Substitutions in a minibinder against head-to-tail connector protein FII

The target is head-to-tail connector protein FII from unclassified Caudoviricetes.

Target sequence: MTEYSSAIALAKRLITKKGRKNVSAYRPGASAPQDPARPWKLDGAPVADQLLASGMNVVFLDIRSSIGFLGQFGFEVSFRSRVENPDSLMPGSTAVAYIIPEQLGAARLQPEDLLLAGSTRYTVMRCDALQPGDELIMFVAQLKE

Starting binder sequence: SNFNYENYNSESYRRFLDDALEYLEAAFDYEEAKKYSKDPKKIEKARKKFEYRKRKFEEIEEKVRKEAQQ

Backbone model:
């Protein structure tokens, strides 16, 4: 029993019970350079997407429902101008994913990774860990649709 | 707000985490009700619970911060 085992169990129960099922995480492949002397020119053969995790339960909330949580834990908000001045004409939506760390195994989400939930495809903008000391409770990923 | 857990006793910080997780659950329930419920009373009940949990979470953070300063 660890100091934060109750919070870990509660987060896991919430996300498992309420989360979208069968969420997958991918790292998109990039085209390889055709000319090794120009590694920045990605005109070679495509590299396959890397599956990071599958079969996850993940809670998704609109960023506006999450802004209090992000602020209280000091997580930087990637879309502050959109959150503070929501334009009803802007395409797509901004969301936050709450992820059980066990489901990612050793994988760690980074910008441009993808979450797939049914027909909805989210791009990861940043991923923060709620981790008092060494006790990892959950990941909090800010997303763009 | 800075929630540096090193400045809080662990019981106070655990209460803060519990309230944070209850806030998330209420937020989820309200969003689900808005999206899929056809019952306005269910939507309103979820909204009231979310606003209550949001207030409690904001209040507990301030209380925990104040206790840490003592």
């Amino acid at each position: 029993m660890t100091e934060y085992s109750s919070a870990i169990a509660l987060a896991k129960r919430l996300i498992t019970k309420k989360g979208r099922k069968n969420v997958s995480a991918y790292r998109p492949g990039a085209s390889a350079p055709q000319d090794p002397a120009r590694p920045w020119k990605l005109d070679g053969a495509p590299v396959a997407d890397q599956l990071l995790a599958s079969g996850m339960n993940v809670v998704f909330l609109d960023i506006r429902s999450s802004i209090g949580f992000l602020g209280q834990f000091g997580f930087e908000v990637s879309f502050r101008s959109r959150v503070e001045n929501p334009d009803s004409l802007m395409p797509g939506s901004t969301a936050v994913a709450y992820i059980i760390p066990e489901q990612l195994g050793a994988a760690r989400l980074q910008p441009e990774d993808l979450l797939l939930a049914g027909s909805t495809r989210y791009t990861v903008m940043r991923c923060d860990a709620l981790q008092p000391g060494d006790e990892l409770i959950m990941f909090v990923a800010q997303l763009k649709e | 707000s800075n929630f540096n857990y090193e400045n809080y006793n662990s019981e106070s910080y655990r209460r803060f985490l519990d309230d944070a997780l209850e806030y998330l659950e209420a937020a989820f329930d309200y969003e689900e009700a808005k999206k899929y419920s056809k019952d306005p009373k269910k939507i309103e009940k979820a909204r009231k619970k979310f606003e209550y949990r949001k207030r409690k979470f904001e209040e507990i953070e301030e209380k925990v911060r104040k206790e840490a300063q003592q």

All structures and outcomes here are computed predictions, and none has been measured.

Mutant 1 combines Y5I, Y23L and E31W. The binder's loop residue Tyr5 rests on target Pro132 and Gly133, while in helix 1, Tyr23 meets target Ser65 and Phe69, and Glu31 meets target Leu61, Asp62 and Ser65. Do these substitutions compromise predicted binding?

Prediction: No, the mutant roughly matches the starting design, which is kept. The binder shifts, Ile5 and Leu23 make no lasting contact, and Trp31 lies against target Ile67. New contacts, including a salt bridge from binder Glu22 to target Arg13, may offset the losses.

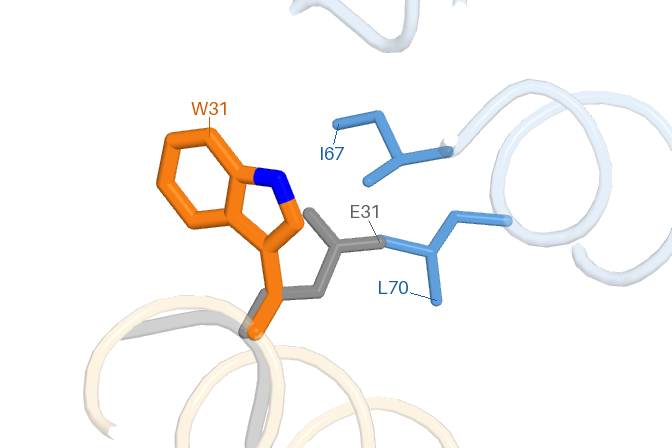
E31W near target Ile67 and Leu70, with the old binder laid onto the new pose, the old side chain gray, the new one orange and target residues blue. The close-ups each come from a single predicted structure, whose polar contacts are dashed; the discussion ignores those that don't recur across predictions.

Mutant 2 carries Y5Q, L21F and F57T. Besides Tyr5, it changes Leu21 in helix 1, which touches target Ala7, Leu10, Ala11 and Met138, and Phe57 in helix 2, which touches target Gln72. Does this raise, lower or preserve modelled binding?

Prediction: It preserves it, and the starting design stays. Phe21 additionally reaches target Leu130 and Ile137, Gln5 keeps the hydrogen bond to target Gly133, and Thr57 still meets Gln72. Their separate effects cannot be told apart.

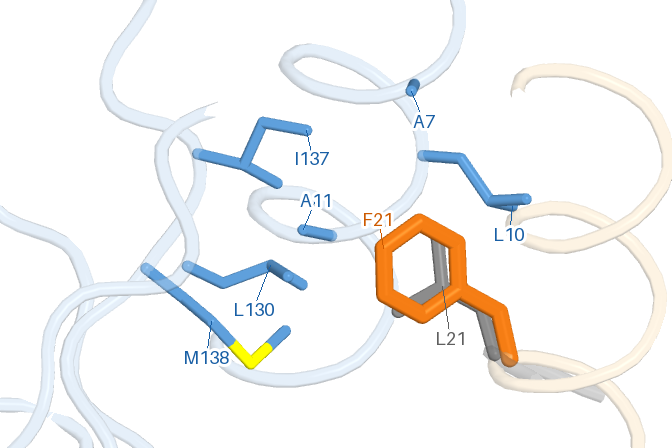
L21F among target Ala7, Leu10, Ala11, Leu130, Ile137 and Met138.

Say we engineer L24M into helix 1, where Leu24 sits against target Phe69 and Tyr98. Is a gain, a loss or no real change in binding expected?

Prediction: A loss. Met24 touches target Leu14, Tyr98 and Met138 but leaves Phe69, and binder Tyr5 and Leu17 lose some packing. Branched leucine probably fits this hydrophobic patch better than flexible methionine.

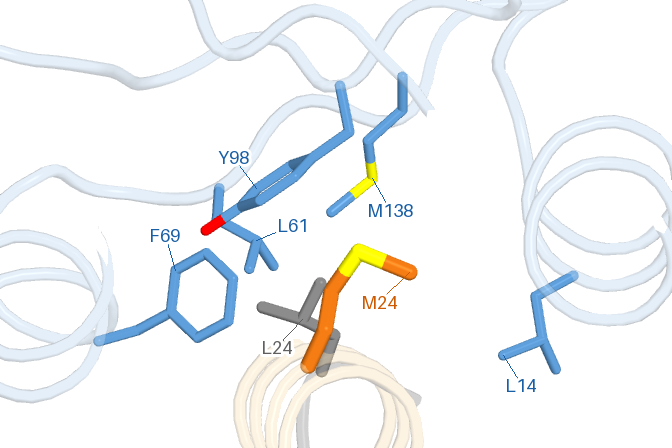
L24M with target Leu14, Phe69, Tyr98 and Met138.

Mutant 4, F3V, shrinks a binder loop residue that only grazes target Gln72. What is the effect on computed affinity?

Prediction: There is no discernible effect, so Phe3 stays. Val3 forms a main-chain hydrogen bond with target Gln72 while binder Tyr5 loses its bond to target Gly133, perhaps an even trade.

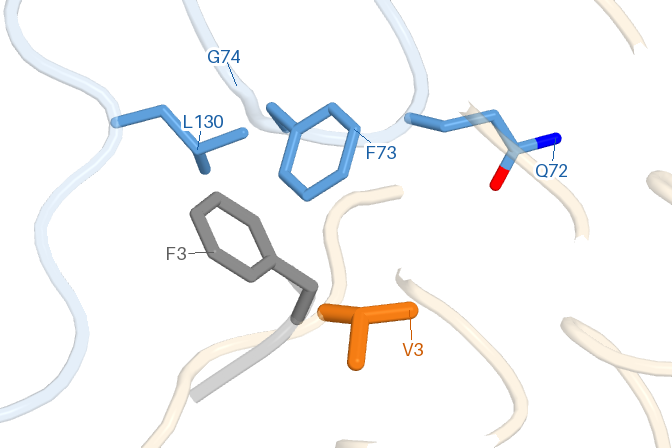
F3V beside target Gln72, Phe73 and Gly74.

Leu17 in the binder's helix 1 nestles among target Tyr4, Ala7, Phe73, Leu130 and Ile137. After L17E, does predicted binding go down?

Prediction: Yes, it goes down sharply, and the binder can no longer be placed reliably. The likely cause is the cost of burying a negative charge on a largely nonpolar surface.

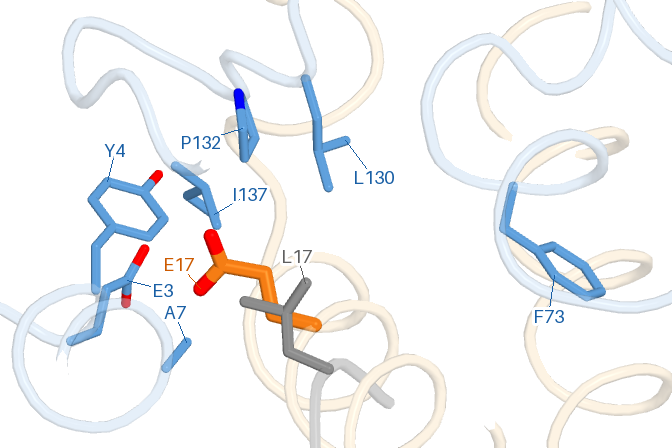
L17E with target Tyr4, Ala7, Phe73, Leu130 and Ile137.

Mutant 6, L21R, replaces the binder leucine lying on target Ala7, Leu10, Ala11 and Met138. Does it compromise modelled binding relative to the best design so far?

Prediction: Yes, severely. No trustworthy bound arrangement emerges, presumably because these hydrophobic neighbours cannot compensate arginine for the water it must shed.

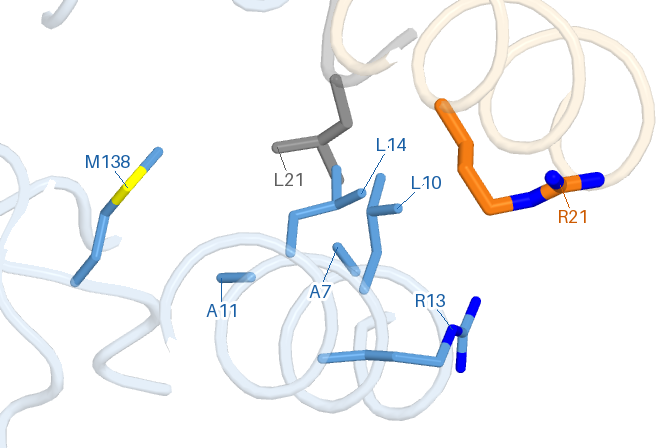
L21R with target Ala7, Leu10, Ala11 and Met138.

Mutant 7 puts S10K, D18K and L21F into helix 1. Ser10 hydrogen-bonds to target Glu3, Asp18 brushes target Ser6 and Leu10, and Leu21 occupies the patch around target Ala11. Is predicted binding raised, lowered or preserved?

Prediction: It is raised, and this becomes the best design so far, with all three substitutions carried forward. Phe21 extends to target Leu130 and Ile137, binder Lys10 lies against Glu3, and binder Lys18 has no stable partner. Binder Arg14 gains a salt bridge to Glu3, and Phe3 a main-chain bond to target Gln72. Fuller packing and added positive charge may both help, but L21F also appeared in the neutral mutant 2 and cannot take sole credit.

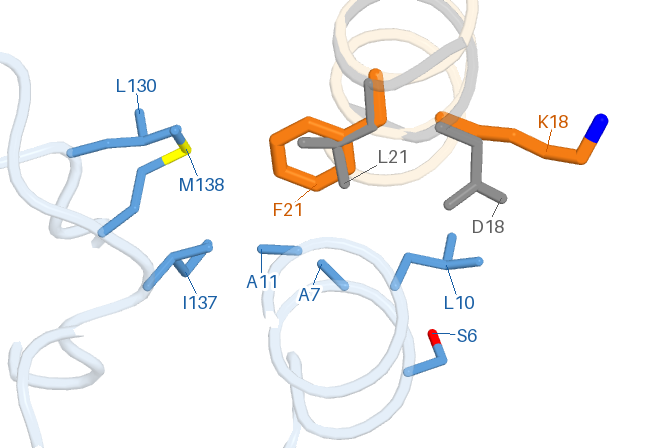
L21F and D18K with target Ser6, Leu10, Leu130, Ile137 and Met138.

Suppose we introduce L17A, trimming the binder side chain that spans target Tyr4, Ala7, Phe73, Leu130 and Ile137. Gain, loss or no real change in computed binding?

Prediction: A large loss. Ala17 only skims target Ala7 and Leu10, and binder Tyr5 loses its packing. Together with L17E, this suggests that the position needs bulk as well as nonpolar character.

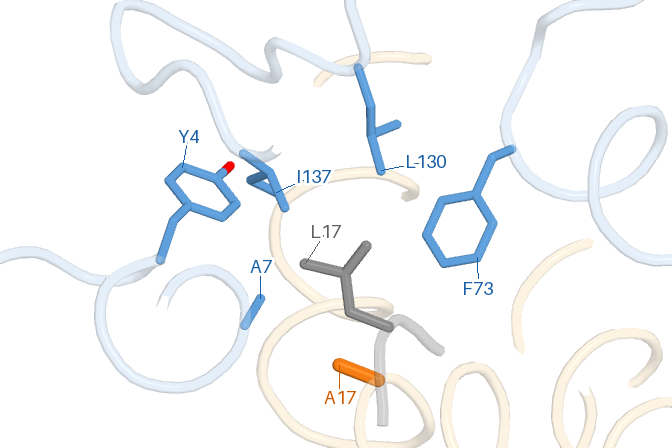
L17A facing target Tyr4, Ala7, Phe73, Leu130 and Ile137.

Mutant 9, K34L, alters a helix 1 residue with no persistent target contact. How does predicted affinity respond?

Prediction: It shows no discernible change, and Lys34 is retained. Leu34 finds no partner either, so its added hydrophobic surface apparently goes unused.

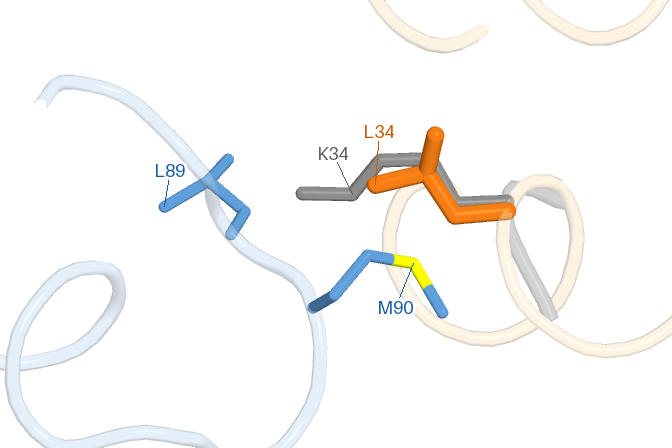
K34L with target Leu89 and Met90.

Binder Glu31 leans on target Leu61 and Asp62, hydrogen-bonding to the Asp62 backbone and to Ser65. With E31W alone, does modelled binding fall?

Prediction: Yes, it falls. Trp31 keeps only the Leu61 contact, and its ring cannot accept hydrogen bonds as a carboxylate does. That probably explains the loss, which the other substitutions and shifted pose of mutant 1 may have masked.

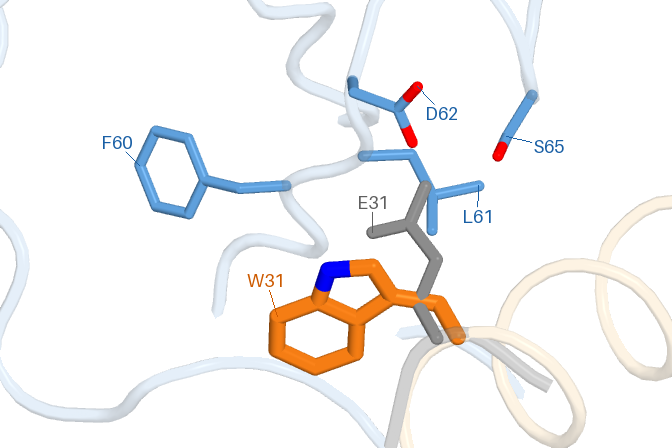
E31W beside target Leu61, Asp62 and Ser65.

Mutant 11 makes R14K, F16Q and Y23M in helix 1. Arg14 contacts target Glu3 and Tyr4, Phe16 covers target Gln72 and Phe73, and Tyr23 rests on target Phe69 while bonding to the backbone of Ser65 and Gly68. Is predicted binding compromised?

Prediction: No, it about matches the best design so far, which stands. Lys14 preserves the Glu3 salt bridge, Gln16 hydrogen-bonds to Gln72, and Met23 still touches Phe69. Each replacement seems to do enough of the old job.

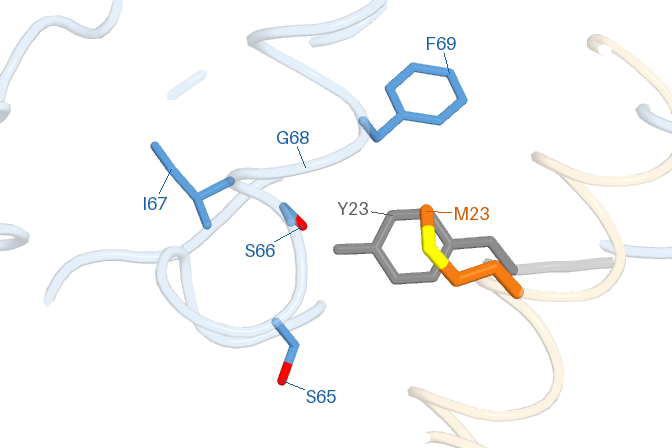
Y23M alongside target Ser65, Gly68 and Phe69.

Mutant 12 joins Y5L, D29E and E31W. Asp29 in helix 1 forms a salt bridge with target Lys18, while Tyr5 and Glu31 bond to the target backbone at Gly133 and Asp62, respectively. Does the set raise, lower or preserve computed binding?

Prediction: It lowers it greatly. The binder moves, Leu5 meets target Phe79 and Pro132, Glu29 hardly reaches target Lys17 and Lys18, and Trp31 has no firm contact. Losing several polar attachments together is a plausible cause.

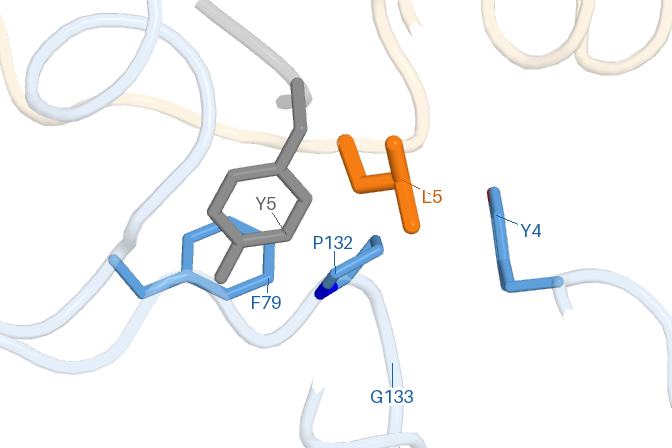
Y5L near target Phe79, Pro132 and Gly133, with the old binder laid onto the new pose.

Say we build in Y5E, A20N and D29I. Tyr5 lies on target Pro132 and Gly133, Ala20 in helix 1 tucks against target Phe69 and Phe73, and Asp29 pairs with target Lys18. Should we expect a gain, a loss or no real change in binding?

Prediction: A large loss. Glu5 hydrogen-bonds to target Tyr4 and Gly133 but leaves Pro132, and Ile29 cannot form the salt bridge. Asn20 presses a polar amide against the same aromatic rings. Any of these could contribute.

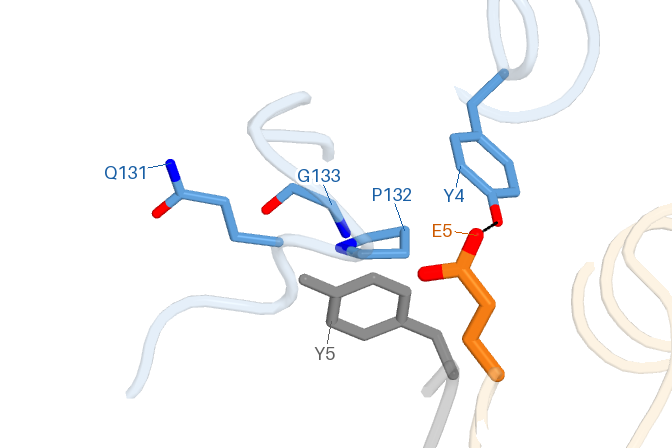
Y5E near target Tyr4, Pro132 and Gly133.

Mutant 14 has S1N, L17F and E31N. The binder's terminal Ser1 brushes target Gly71 and Gln72, Leu17 fills the patch around target Phe73, and Glu31 bonds to target Asp62 and Ser65. What happens to modelled affinity?

Prediction: It decreases. Asn1 has no lasting contact, and Asn31 touches only target Leu61. Phe17 keeps leucine's partners and adds target Pro132, which binder Tyr5 loses. Crowding by the ring is possible, though the missing hydrogen bonds at position 31 might suffice.

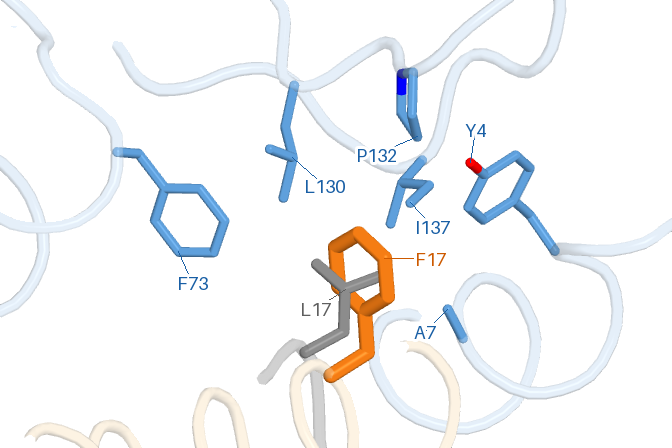
L17F among target Tyr4, Phe73, Leu130, Pro132 and Ile137.

Mutant 15 carries F3Q, R14Q and D29Y. Binder Phe3 shares a main-chain bond with target Gln72, while Arg14 and Asp29 pair with target Glu3 and Lys18, respectively. Does predicted binding drop?

Prediction: Yes, it drops steeply. Gln3 and Tyr29 hold no regular contact, while Gln14 touches target Tyr4 and bonds to the Glu3 backbone. Removing both salt bridges may be responsible, despite a new one between binder Lys10 and Glu3.

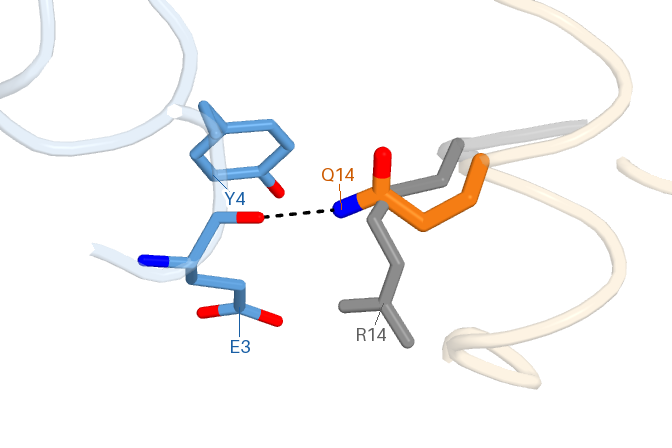
R14Q beside target Glu3 and Tyr4.

Phe28 in the binder's helix 1 lies against target Lys18 and Leu61. Does F28Q compromise computed binding?

Prediction: Yes, heavily. Gln28 touches both residues and even bonds to the backbone of target Lys18, but binder Arg14 and Phe16 each lose some packing. An amide is probably a poor substitute for a broad ring against leucine and the hydrocarbon part of lysine.

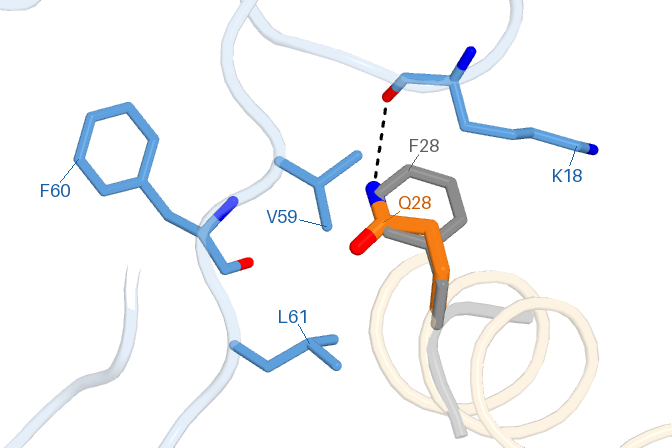
F28Q with target Lys18, Val59, Phe60 and Leu61.

Mutant 17, E61S, shortens a helix 2 residue that rests against target Gln72. Does it raise, lower or preserve predicted binding?

Prediction: It raises it, and E61S joins the best design so far. Ser61 keeps the contact and adds a hydrogen bond to Gln72, while binder Lys18 gains contact with target Leu10. A small neutral hydroxyl may suit the glutamine amide better than a long charged side chain does.

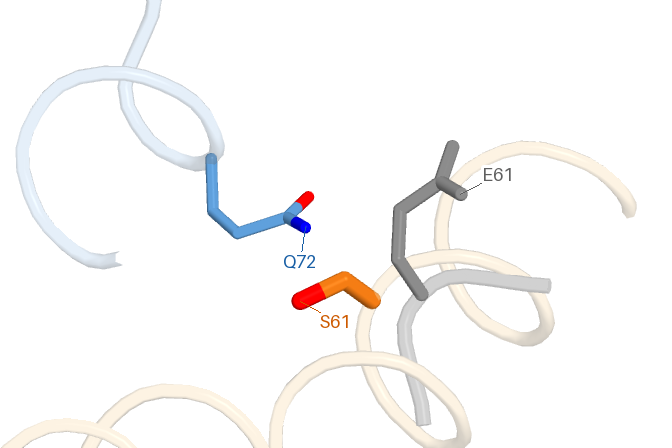
E61S next to target Gln72.

Suppose we make F21Y, Y23I and L24K in helix 1. Phe21 covers the patch around target Ala11 and Ile137, Tyr23 meets target Ser65, Gly68 and Phe69, and Leu24 touches target Leu14, Phe69 and Tyr98. Gain, loss or no real change in modelled binding?

Prediction: A large loss, with no dependable placement of the binder. Burying the charge of Lys24 is a likely problem, though the Tyr21 hydroxyl and Ile23 may share the blame.

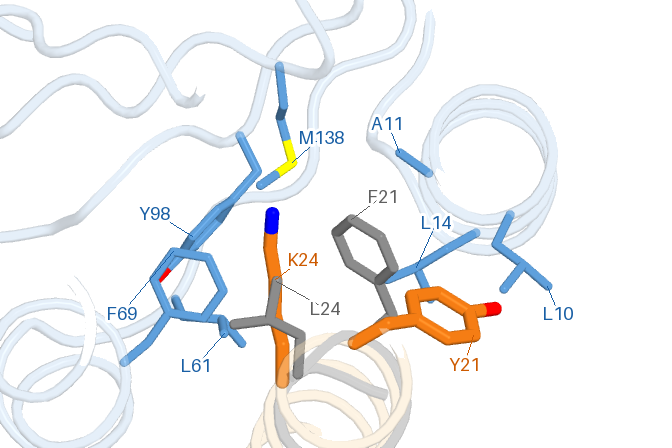
F21Y and L24K near target Ala11, Leu14, Phe69 and Tyr98, with the mutant laid onto the earlier design's pose.

Mutant 19, F57K, replaces the helix 2 ring that leans on target Gln72. What is the effect on predicted affinity?

Prediction: Affinity decreases, so Phe57 stays. Lys57 touches target Gly68 and Gln72, but binder Ser61 loses both its packing and its hydrogen bond there. The lysine may disturb that neighbouring interaction, which was absent when Thr57 was tolerated in mutant 2.

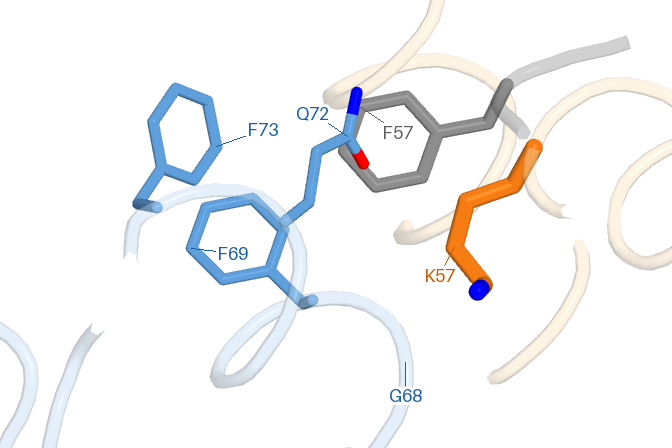
F57K with target Gly68, Phe69, Gln72 and Phe73.

The best design overall carries S10K, D18K, L21F and E61S, and is predicted to bind far better than the start.

Final binder sequence: SNFNYENYNKESYRRFLKDAFEYLEAAFDYEEAKKYSKDPKKIEKARKKFEYRKRKFEEISEKVRKEAQQ

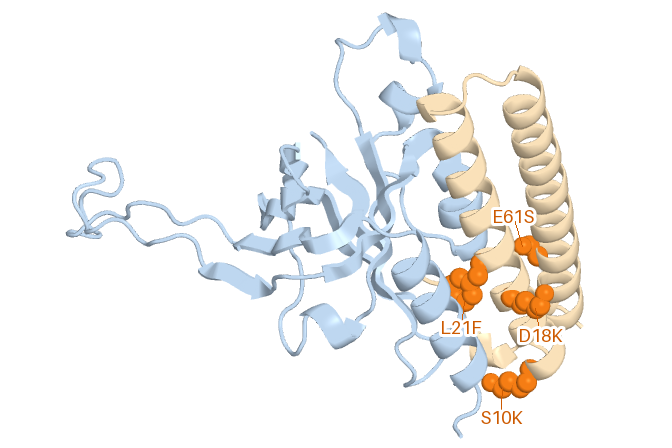
The whole final complex, with the target pale blue, the binder pale orange and side chains that differ from the start as orange spheres.

What does this target want from a binder? The predictions favor a hydrophobic stripe along helix 1. It has leucine at 17 against target Tyr4, Phe73 and Leu130, leucine at 24 against target Phe69 and Tyr98, and phenylalanine at 28 against target Lys18 and Leu61. Position 21 needs a sizeable nonpolar side chain, and phenylalanine there reaches target Leu130 and Ile137, although it improved the design only alongside lysines at 10 and 18.

Around the stripe, the predictions favor matched polar groups: glutamate at 31 for the target's Asp62 backbone and Ser65, and serine at 61, beside Phe57, for target Gln72. Aspartate at 29 for target Lys18 and a positive residue at 14 for target Glu3 also look useful, as does a small nonpolar residue at 20, but these were changed only in combinations. Binder positions 3, 5, 16, 23 and 34 tolerate at least some substitutions.

The predictions argue against putting charge in the stripe, shrinking Leu17, and using methionine at 24, glutamine at 28 or lysine at 57. They also disfavor trading the hydrogen bonds of Glu31 for bulk.